Student: The target is an SCP2 domain-containing protein, with this sequence: MSGNYEYLSQEWMDAVISRVRDSLTAEEMKHVSSSMVNIVENCPDGKRRYMYFRFENGLLEEALVGTDDDEVASKNPEFRIIGDYDTFAKISKAELGARSALMRNRIKLKGNMVKALRLSSVVDKLNKIIAQVPTDY

The starting minibinder is: DELLYRAALEYFKQRSREEDINEVRQVVQEIKKNGFEPELVEILSVFSGVYAELYGPEEADEVLAELN

This is the structural model for those sequences.
Amino acid sequence: MSGNYEYLSQEWMDAVISRVRDSLTAEEMKHVSSSMVNIVENCPDGKRRYMYFRFENGLLEEALVGTDDDEVASKNPEFRIIGDYDTFAKISKAELGARSALMRNRIKLKGNMVKALRLSSVVDKLNKIIAQVPTDY
Amino acid sequence: DELLYRAALEYFKQRSREEDINEVRQVVQEIKKNGFEPELVEILSVFSGVYAELYGPEEADEVLAELN
Repeated sequence: MSGNYEYLSQEWMDAVISRVRDSLTAEEMKHVSSSMVNIVENCPDGKRRYMYFRFENGLLEEALVGTDDDEVASKNPEFRIIGDYDTFAKISKAELGARSALMRNRIKLKGNMVKALRLSSVVDKLNKIIAQVPTDY
Repeated sequence: DELLYRAALEYFKQRSREEDINEVRQVVQEIKKNGFEPELVEILSVFSGVYAELYGPEEADEVLAELN
């Protein structure tokens, strides 16, 4: 038994939420107010999954995982980021940075590119915390 | 930066001409709000150049003139 959370499971997201709220200050997150959905293609079971995060003034207000495209649409995120499972796994392990992923076309971006580039350091801080969650990829 | 130019070109190609000029306008608005930060100047140079490559320089030059 691994003792690890399954990547993109509800239990994984609950652990992520807890650690982010315990570990990241509003100052570290530069008081960002924004929201994004990662649309994860080609998961091992052949399904598409999403993970959603919303920050208000640098604090995590809402986060969730799911498979329901209608739920994603209802969130009206400022950014939609599309990529395959292996790419998002590397990002969530903090092995691939957000700016590098975008600039090397490892992900597709829907949303304002100049704002995404300026926020990439904040996204990297989030992913450094996510990488601390014991996870089976 | 060659990587930024290439990424911007691929991004603009996936969108309409109207969406692409609005991306250049957004950089101008960020500069008006925050000043001529080096990162914003680089992004403006790249985005206006990519737009001009795809569609000709006329609209990009008009948007850049707003920084007078």

Tutor: Every structure and every effect on binding discussed here is computed, not measured.

Student: What does A7E do?

Tutor: A7, in the binder's first helix, rests against target M103. With glutamate there, predicted binding is improved. E7 keeps that contact and forms a salt bridge with target R99. The pose also shifts: binder D1 and L4 reach R99 and E10 reaches target R104, while binder Y11 and E23 lose hydrogen bonds to the target backbone and E39 loses its bridge to R99. The new charge pair probably helps, though the rearrangement may matter too. A7E joins the parent sequence.

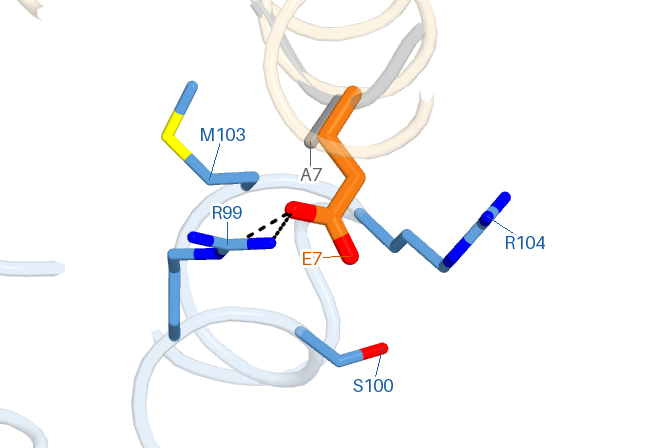
A7E near target R99, S100, M103 and R104, with the old binder laid onto the new pose, the old side chain gray, the new one orange and target residues blue. Only one of the repeated predictions is pictured each time, with dashes for its possible hydrogen bonds; the text goes by what most predictions agree on, which may be fewer bonds.

Student: And E53I, in the third helix?

Tutor: E53 has no lasting contact with the target. Predicted binding is essentially unchanged, so the parent sequence keeps glutamate. Isoleucine finds no partner either, which likely explains the indifference, although binder Q26 gains hydrogen bonds to the backbone of target M113 and V114.

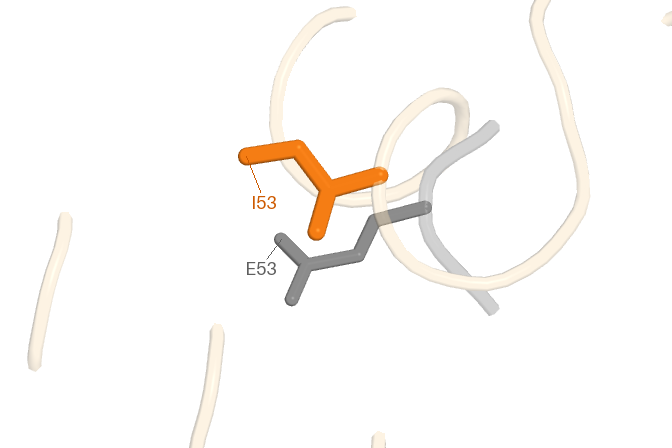
E53I, with no target residue near enough to draw.

Student: How does L4R fare?

Tutor: L4, in the first helix, lies against target R99. This variant is far inferior by the score and cannot be placed reliably on the target. A plausible cause is repulsion between the new arginine and R99. Leucine stays.

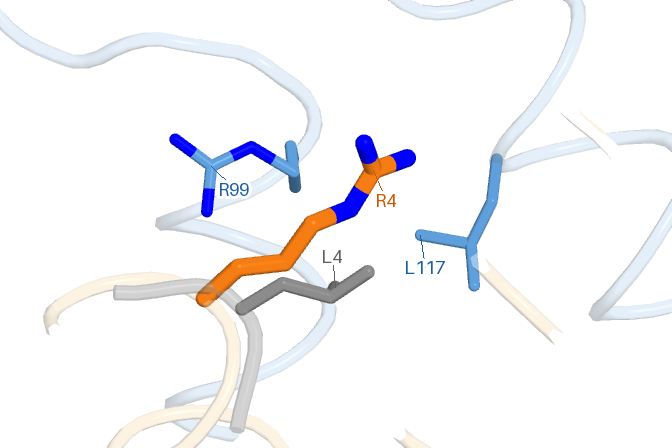
L4R with target R99 and L117.

Student: What about E10W?

Tutor: E10, also in the first helix, touches target R104 and forms a salt bridge with it. Predicted binding is about the same, and the change is not kept. Tryptophan still leans on R104, perhaps replacing the charge pair with packing. Elsewhere, binder I43 gains contact with target L117, while binder E23 and E30 lose their packing against target M113 and K115.

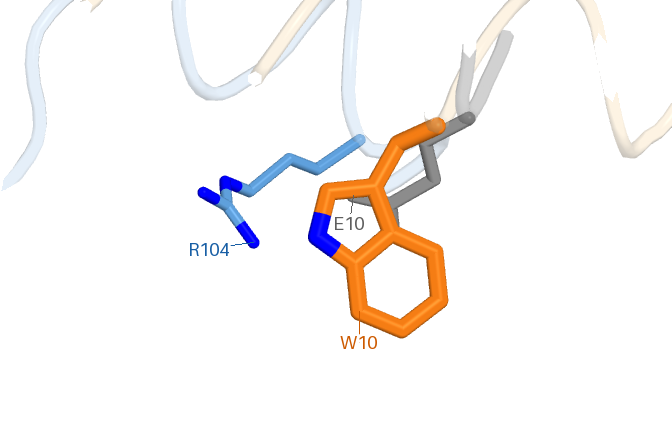
E10W beside target R104.

Student: What happens with Y11F?

Tutor: Y11 sets its ring against target M103 and M113 from the first helix. Predicted binding is reduced, so tyrosine remains. Phenylalanine lacks only the hydroxyl and touches both methionines as before, so the contacts do not explain the loss.

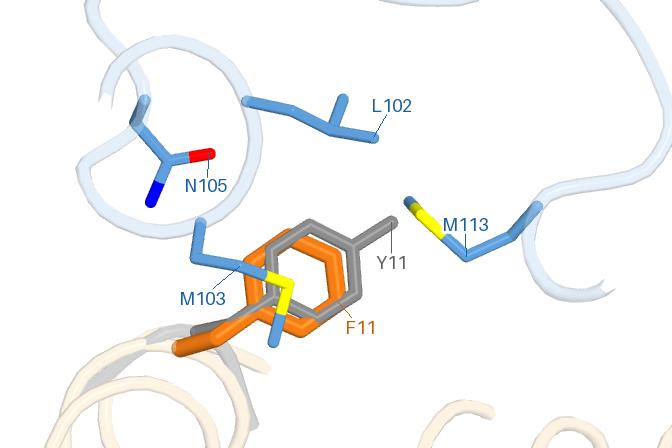
Y11F among target L102, M103, N105 and M113.

Student: And A8F?

Tutor: A8, in the first helix, only grazes target M103. The variant is inferior by the score and is dropped. No trustworthy pose emerges, but a large ring may simply not fit where a methyl group sits.

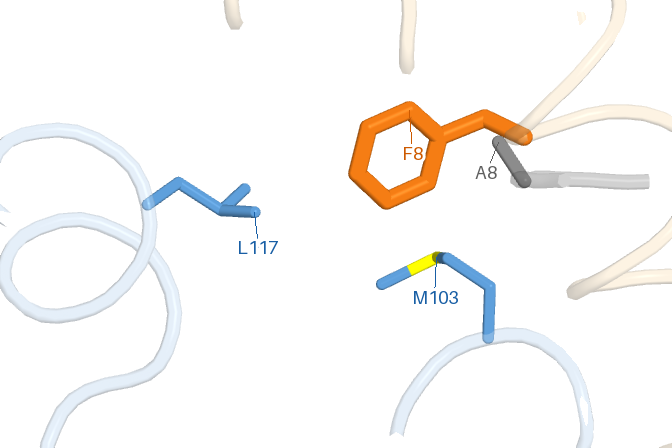
A8F with target M103 and L117.

Student: What does E39I do?

Tutor: E39, in the third helix, lies against target R118. Predicted binding is greatly reduced, and the binder's placement becomes uncertain. An acidic side chain probably suits this positively charged surface better than a branched hydrocarbon does. The parent sequence keeps E39.

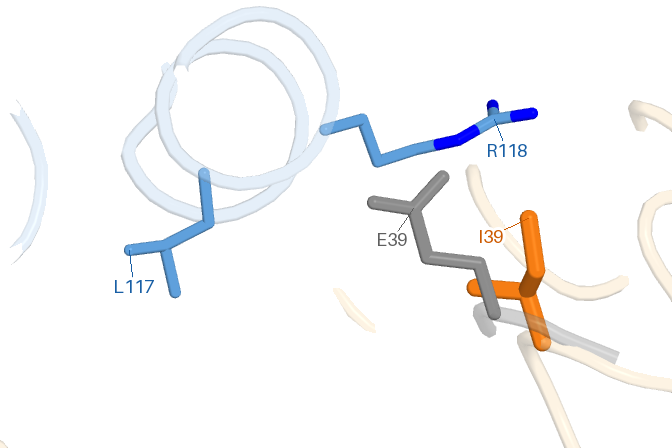
E39I laid onto the parent's pose, near target L117 and R118.

Student: How about E7T?

Tutor: E7 pairs with target R99 and touches M103. By the score, threonine is far inferior, and it gives no dependable pose. Being short and neutral, it presumably cannot replace glutamate's polar contacts, and its branching next to the backbone is less favorable in a helix. E7 stays.

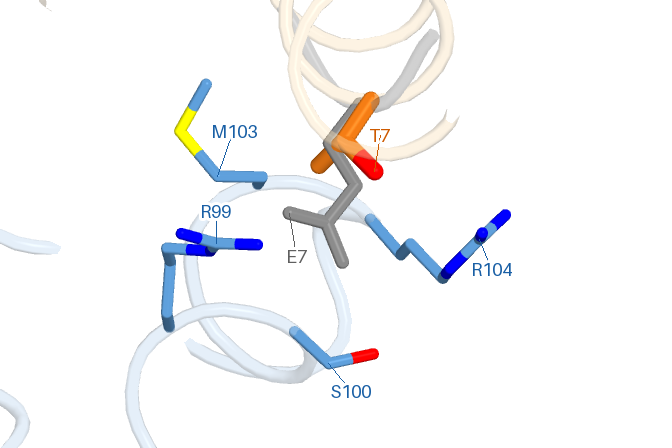
E7T laid onto the parent's pose, near target R99, S100, M103 and R104.

Student: What comes of A8L?

Tutor: Again the change replaces an alanine that just brushes target M103. Predicted binding is sharply reduced, with no clear arrangement of the complex, so A8 is retained. Both leucine and phenylalanine do worse here, suggesting that the position has little room even for a hydrophobic group.

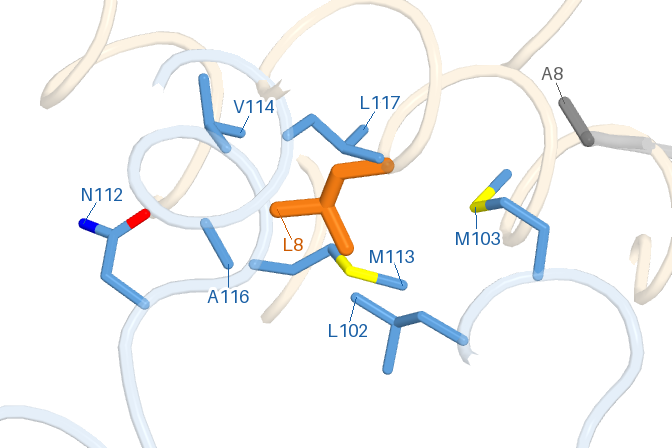
A8L laid onto the parent's pose, with target residues including M103, M113 and L117.

Student: And V27A?

Tutor: V27, in the second helix, meets target V114. Predicted binding is improved, and V27A enters the parent sequence alongside A7E. Alanine still touches V114, and now binder I43 packs against target V114 and L117, and binder F47 against V114. Binder E10 and E23 lose their packing against target R104 and M113. The smaller side chain may let the third helix settle onto this hydrophobic patch.

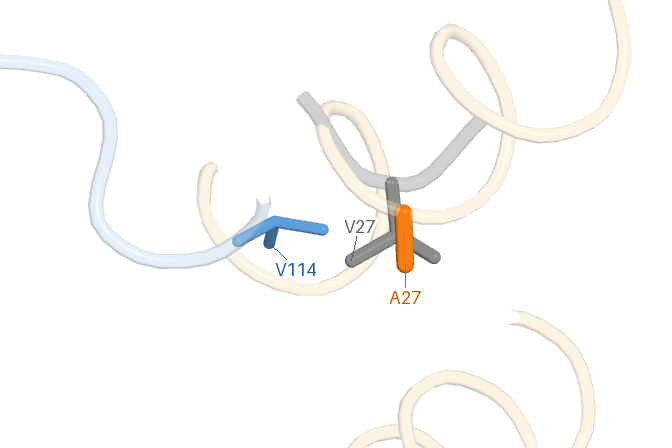
V27A beside target V114.

Student: What is the effect of I43V?

Tutor: I43, in the third helix, covers target V114 and L117. The variant is inferior by the score, and isoleucine is kept. Valine reaches the same residues, but with one carbon fewer it probably fills the space between them less completely.

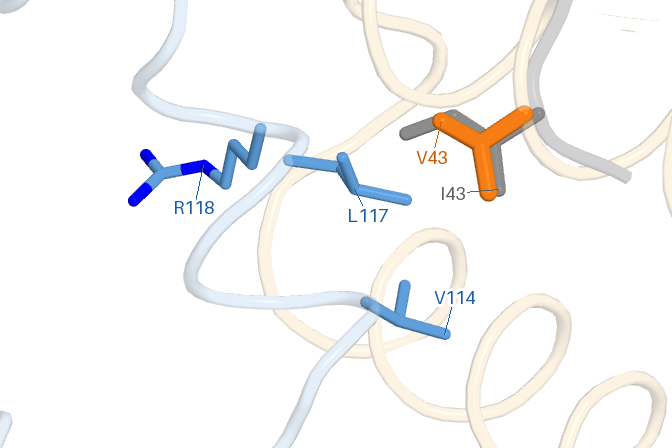
I43V with target V114, L117 and R118.

Student: What about A27W?

Tutor: A27 sits against target V114. With tryptophan, predicted binding is greatly reduced and no reliable pose remains, so alanine stays. Alanine outranks both valine and tryptophan here, which points to a close approach where bulk holds the two surfaces apart.

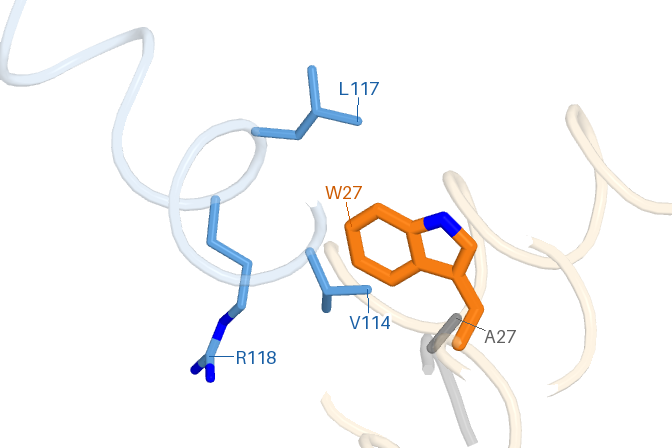
A27W with target V114, L117 and R118.

Student: How does E37R fare?

Tutor: E37, in the loop between the second and third helices, forms a salt bridge with target R118. This variant is far inferior by the score and is set aside. R37 puts a positive charge near R118, likely turning attraction into repulsion. Binder E7 also loses a hydrogen bond to target S100, and binder E39 a salt bridge to target K30, although binder E10 gains one with target R104.

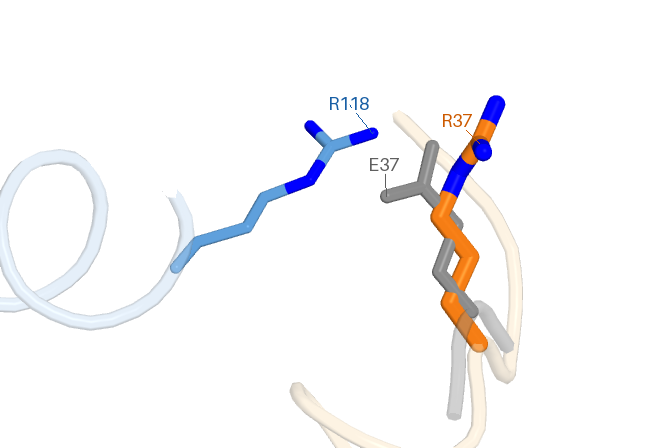
E37R beside target R118.

Student: And E39L?

Tutor: In the current parent sequence, E39 pairs with target K30 and hydrogen-bonds to target S121. Predicted binding is much reduced, and the pose is unresolved. Leucine can make neither interaction. Taken with the isoleucine result, this suggests that the position needs its carboxylate, and E39 remains.

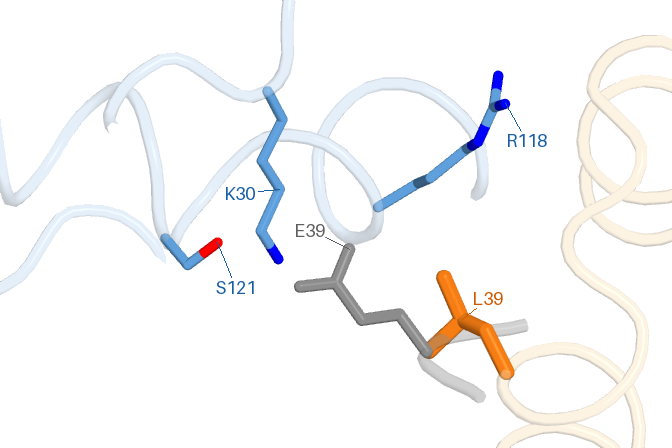
E39L laid onto the parent's pose, near target K30, R118 and S121.

Student: What does Y11F do now that the binder carries A27?

Tutor: Y11 still rests on target M103 and M113. Once more predicted binding is reduced, and tyrosine is kept. F11 preserves both contacts, so they again offer no explanation.

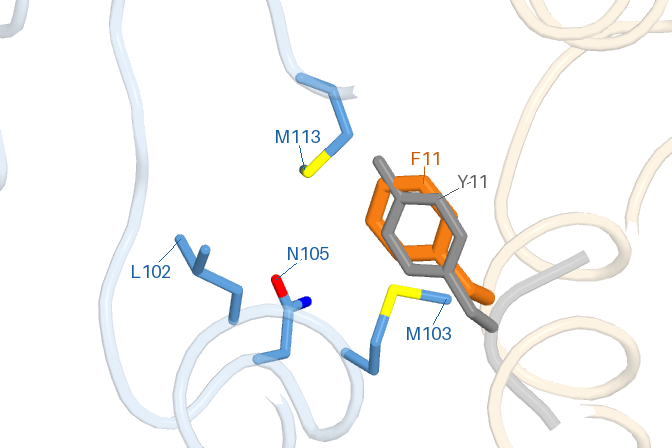
Y11F in the A27 binder, among target L102, M103, N105 and M113.

Student: What happens with L40W?

Tutor: L40, in the third helix, lies along target R118. Tryptophan is far inferior by the score, leaving the binder without a convincing placement. Its large rings may crowd R118, which is also the partner of binder E37. The parent sequence keeps leucine.

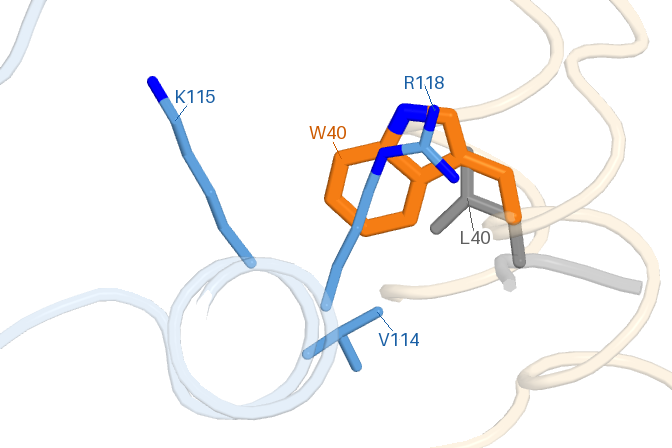
L40W with target V114, K115 and R118.

Student: How about L4F?

Tutor: L4 touches target R99. Predicted binding is greatly improved, and L4F is carried into the parent sequence. F4 contacts both R99 and target M103, while binder E42 gains a salt bridge with R99. A flat aromatic ring can lie against both arginine and methionine, so it probably extends the packing without the positive charge that L4R brings.

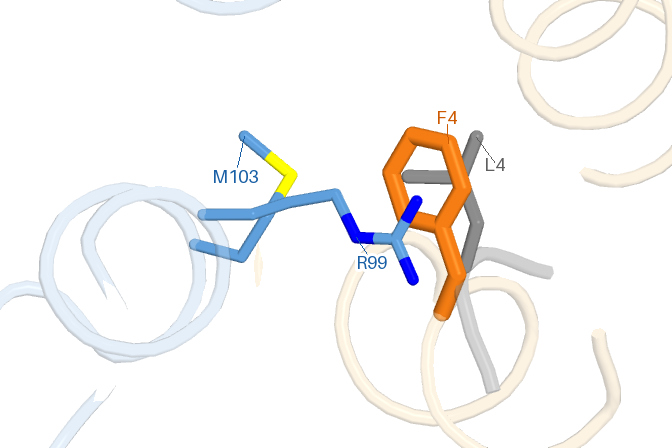
L4F with target R99 and M103.

Student: And Y11F with F4 in the binder?

Tutor: Y11 contacts target M103 and M113 as before. This time predicted binding is effectively unchanged, and the parent sequence retains tyrosine. F11 touches both methionines and also target N105. That extra contact might offset a loss, and the cost of removing the hydroxyl seems to depend on the surrounding sequence.

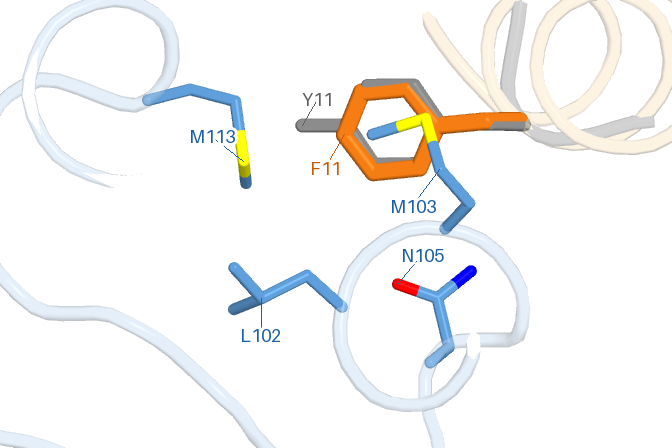
Y11F in the F4 binder, among target L102, M103, N105 and M113.

Student: What does E30W do?

Tutor: Binder E30, in the second helix, rests against target V114 and K115. Predicted binding is reduced, so glutamate stays. W30 touches the same pair. Binder E7 gains a salt bridge with target R99 but stops packing against R104, binder N34 stops packing against target R118, and binder K33 no longer sits near the like charge of K115. These mixed effects give no clear cause, though an acid may be the better neighbor for that lysine.

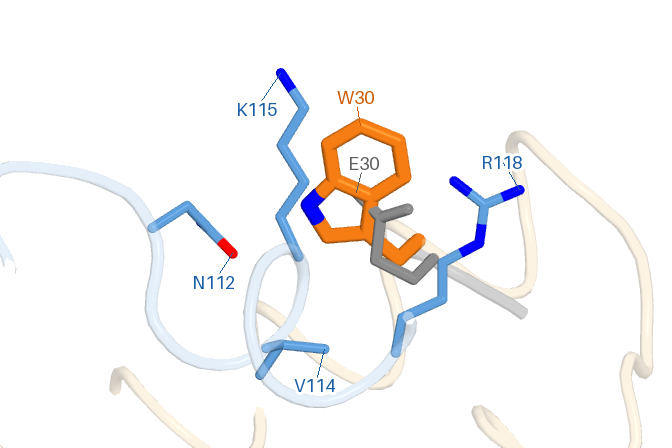
E30W with target N112, V114, K115 and R118.

Student: Which sequence ranks highest overall?

Tutor: The one carrying L4F, A7E and V27A. It is far superior to the start by the score, and its interface is predicted with confidence. Its sequence is: DELFYREALEYFKQRSREEDINEVRQAVQEIKKNGFEPELVEILSVFSGVYAELYGPEEADEVLAELN

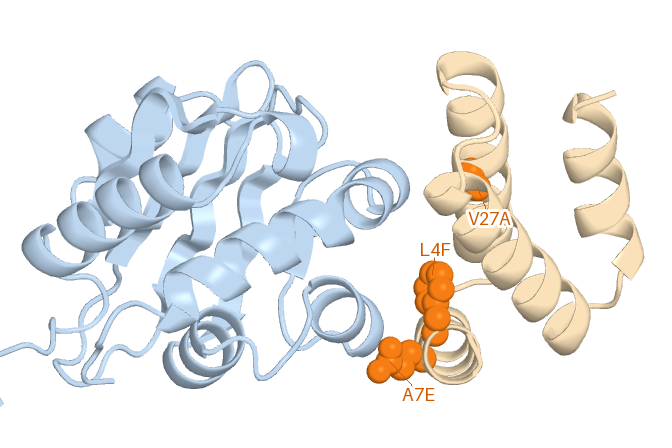
The whole complex, with the target pale blue, the binder pale orange and the changed side chains F4, E7 and A27 as orange spheres.

Student: So what does this target want from a binder?

Tutor: The predictions favor a closely fitted hydrophobic center bordered by acids. In the center, binder F4 spans target R99 and M103, Y11 covers target M103 and M113, and I43 and F47 share target V114 and L117. Phenylalanine is preferred at binder position 4 and isoleucine over valine at 43, while tyrosine at 11 matches or beats phenylalanine. Positions 8 and 27 do best as alanine, and leucine suits 40.

Around that center, the predictions favor glutamate at binder positions 7, 37 and 39. In the best design, E7 hydrogen-bonds to target S100 and packs against M103 and R104, E37 pairs with target R118, and E39 with target K30. Binder D1 and E42 supply the salt bridges to target R99, though no variant tests them or F47 directly. Binder positions 10 and 53 each tolerate the one change tried.

For predicted binding, the things to avoid in the binder are positive charge at 4 or 37, threonine at 7, hydrophobic replacements at 39, large side chains at 8 or 27, and tryptophan at 30 or 40.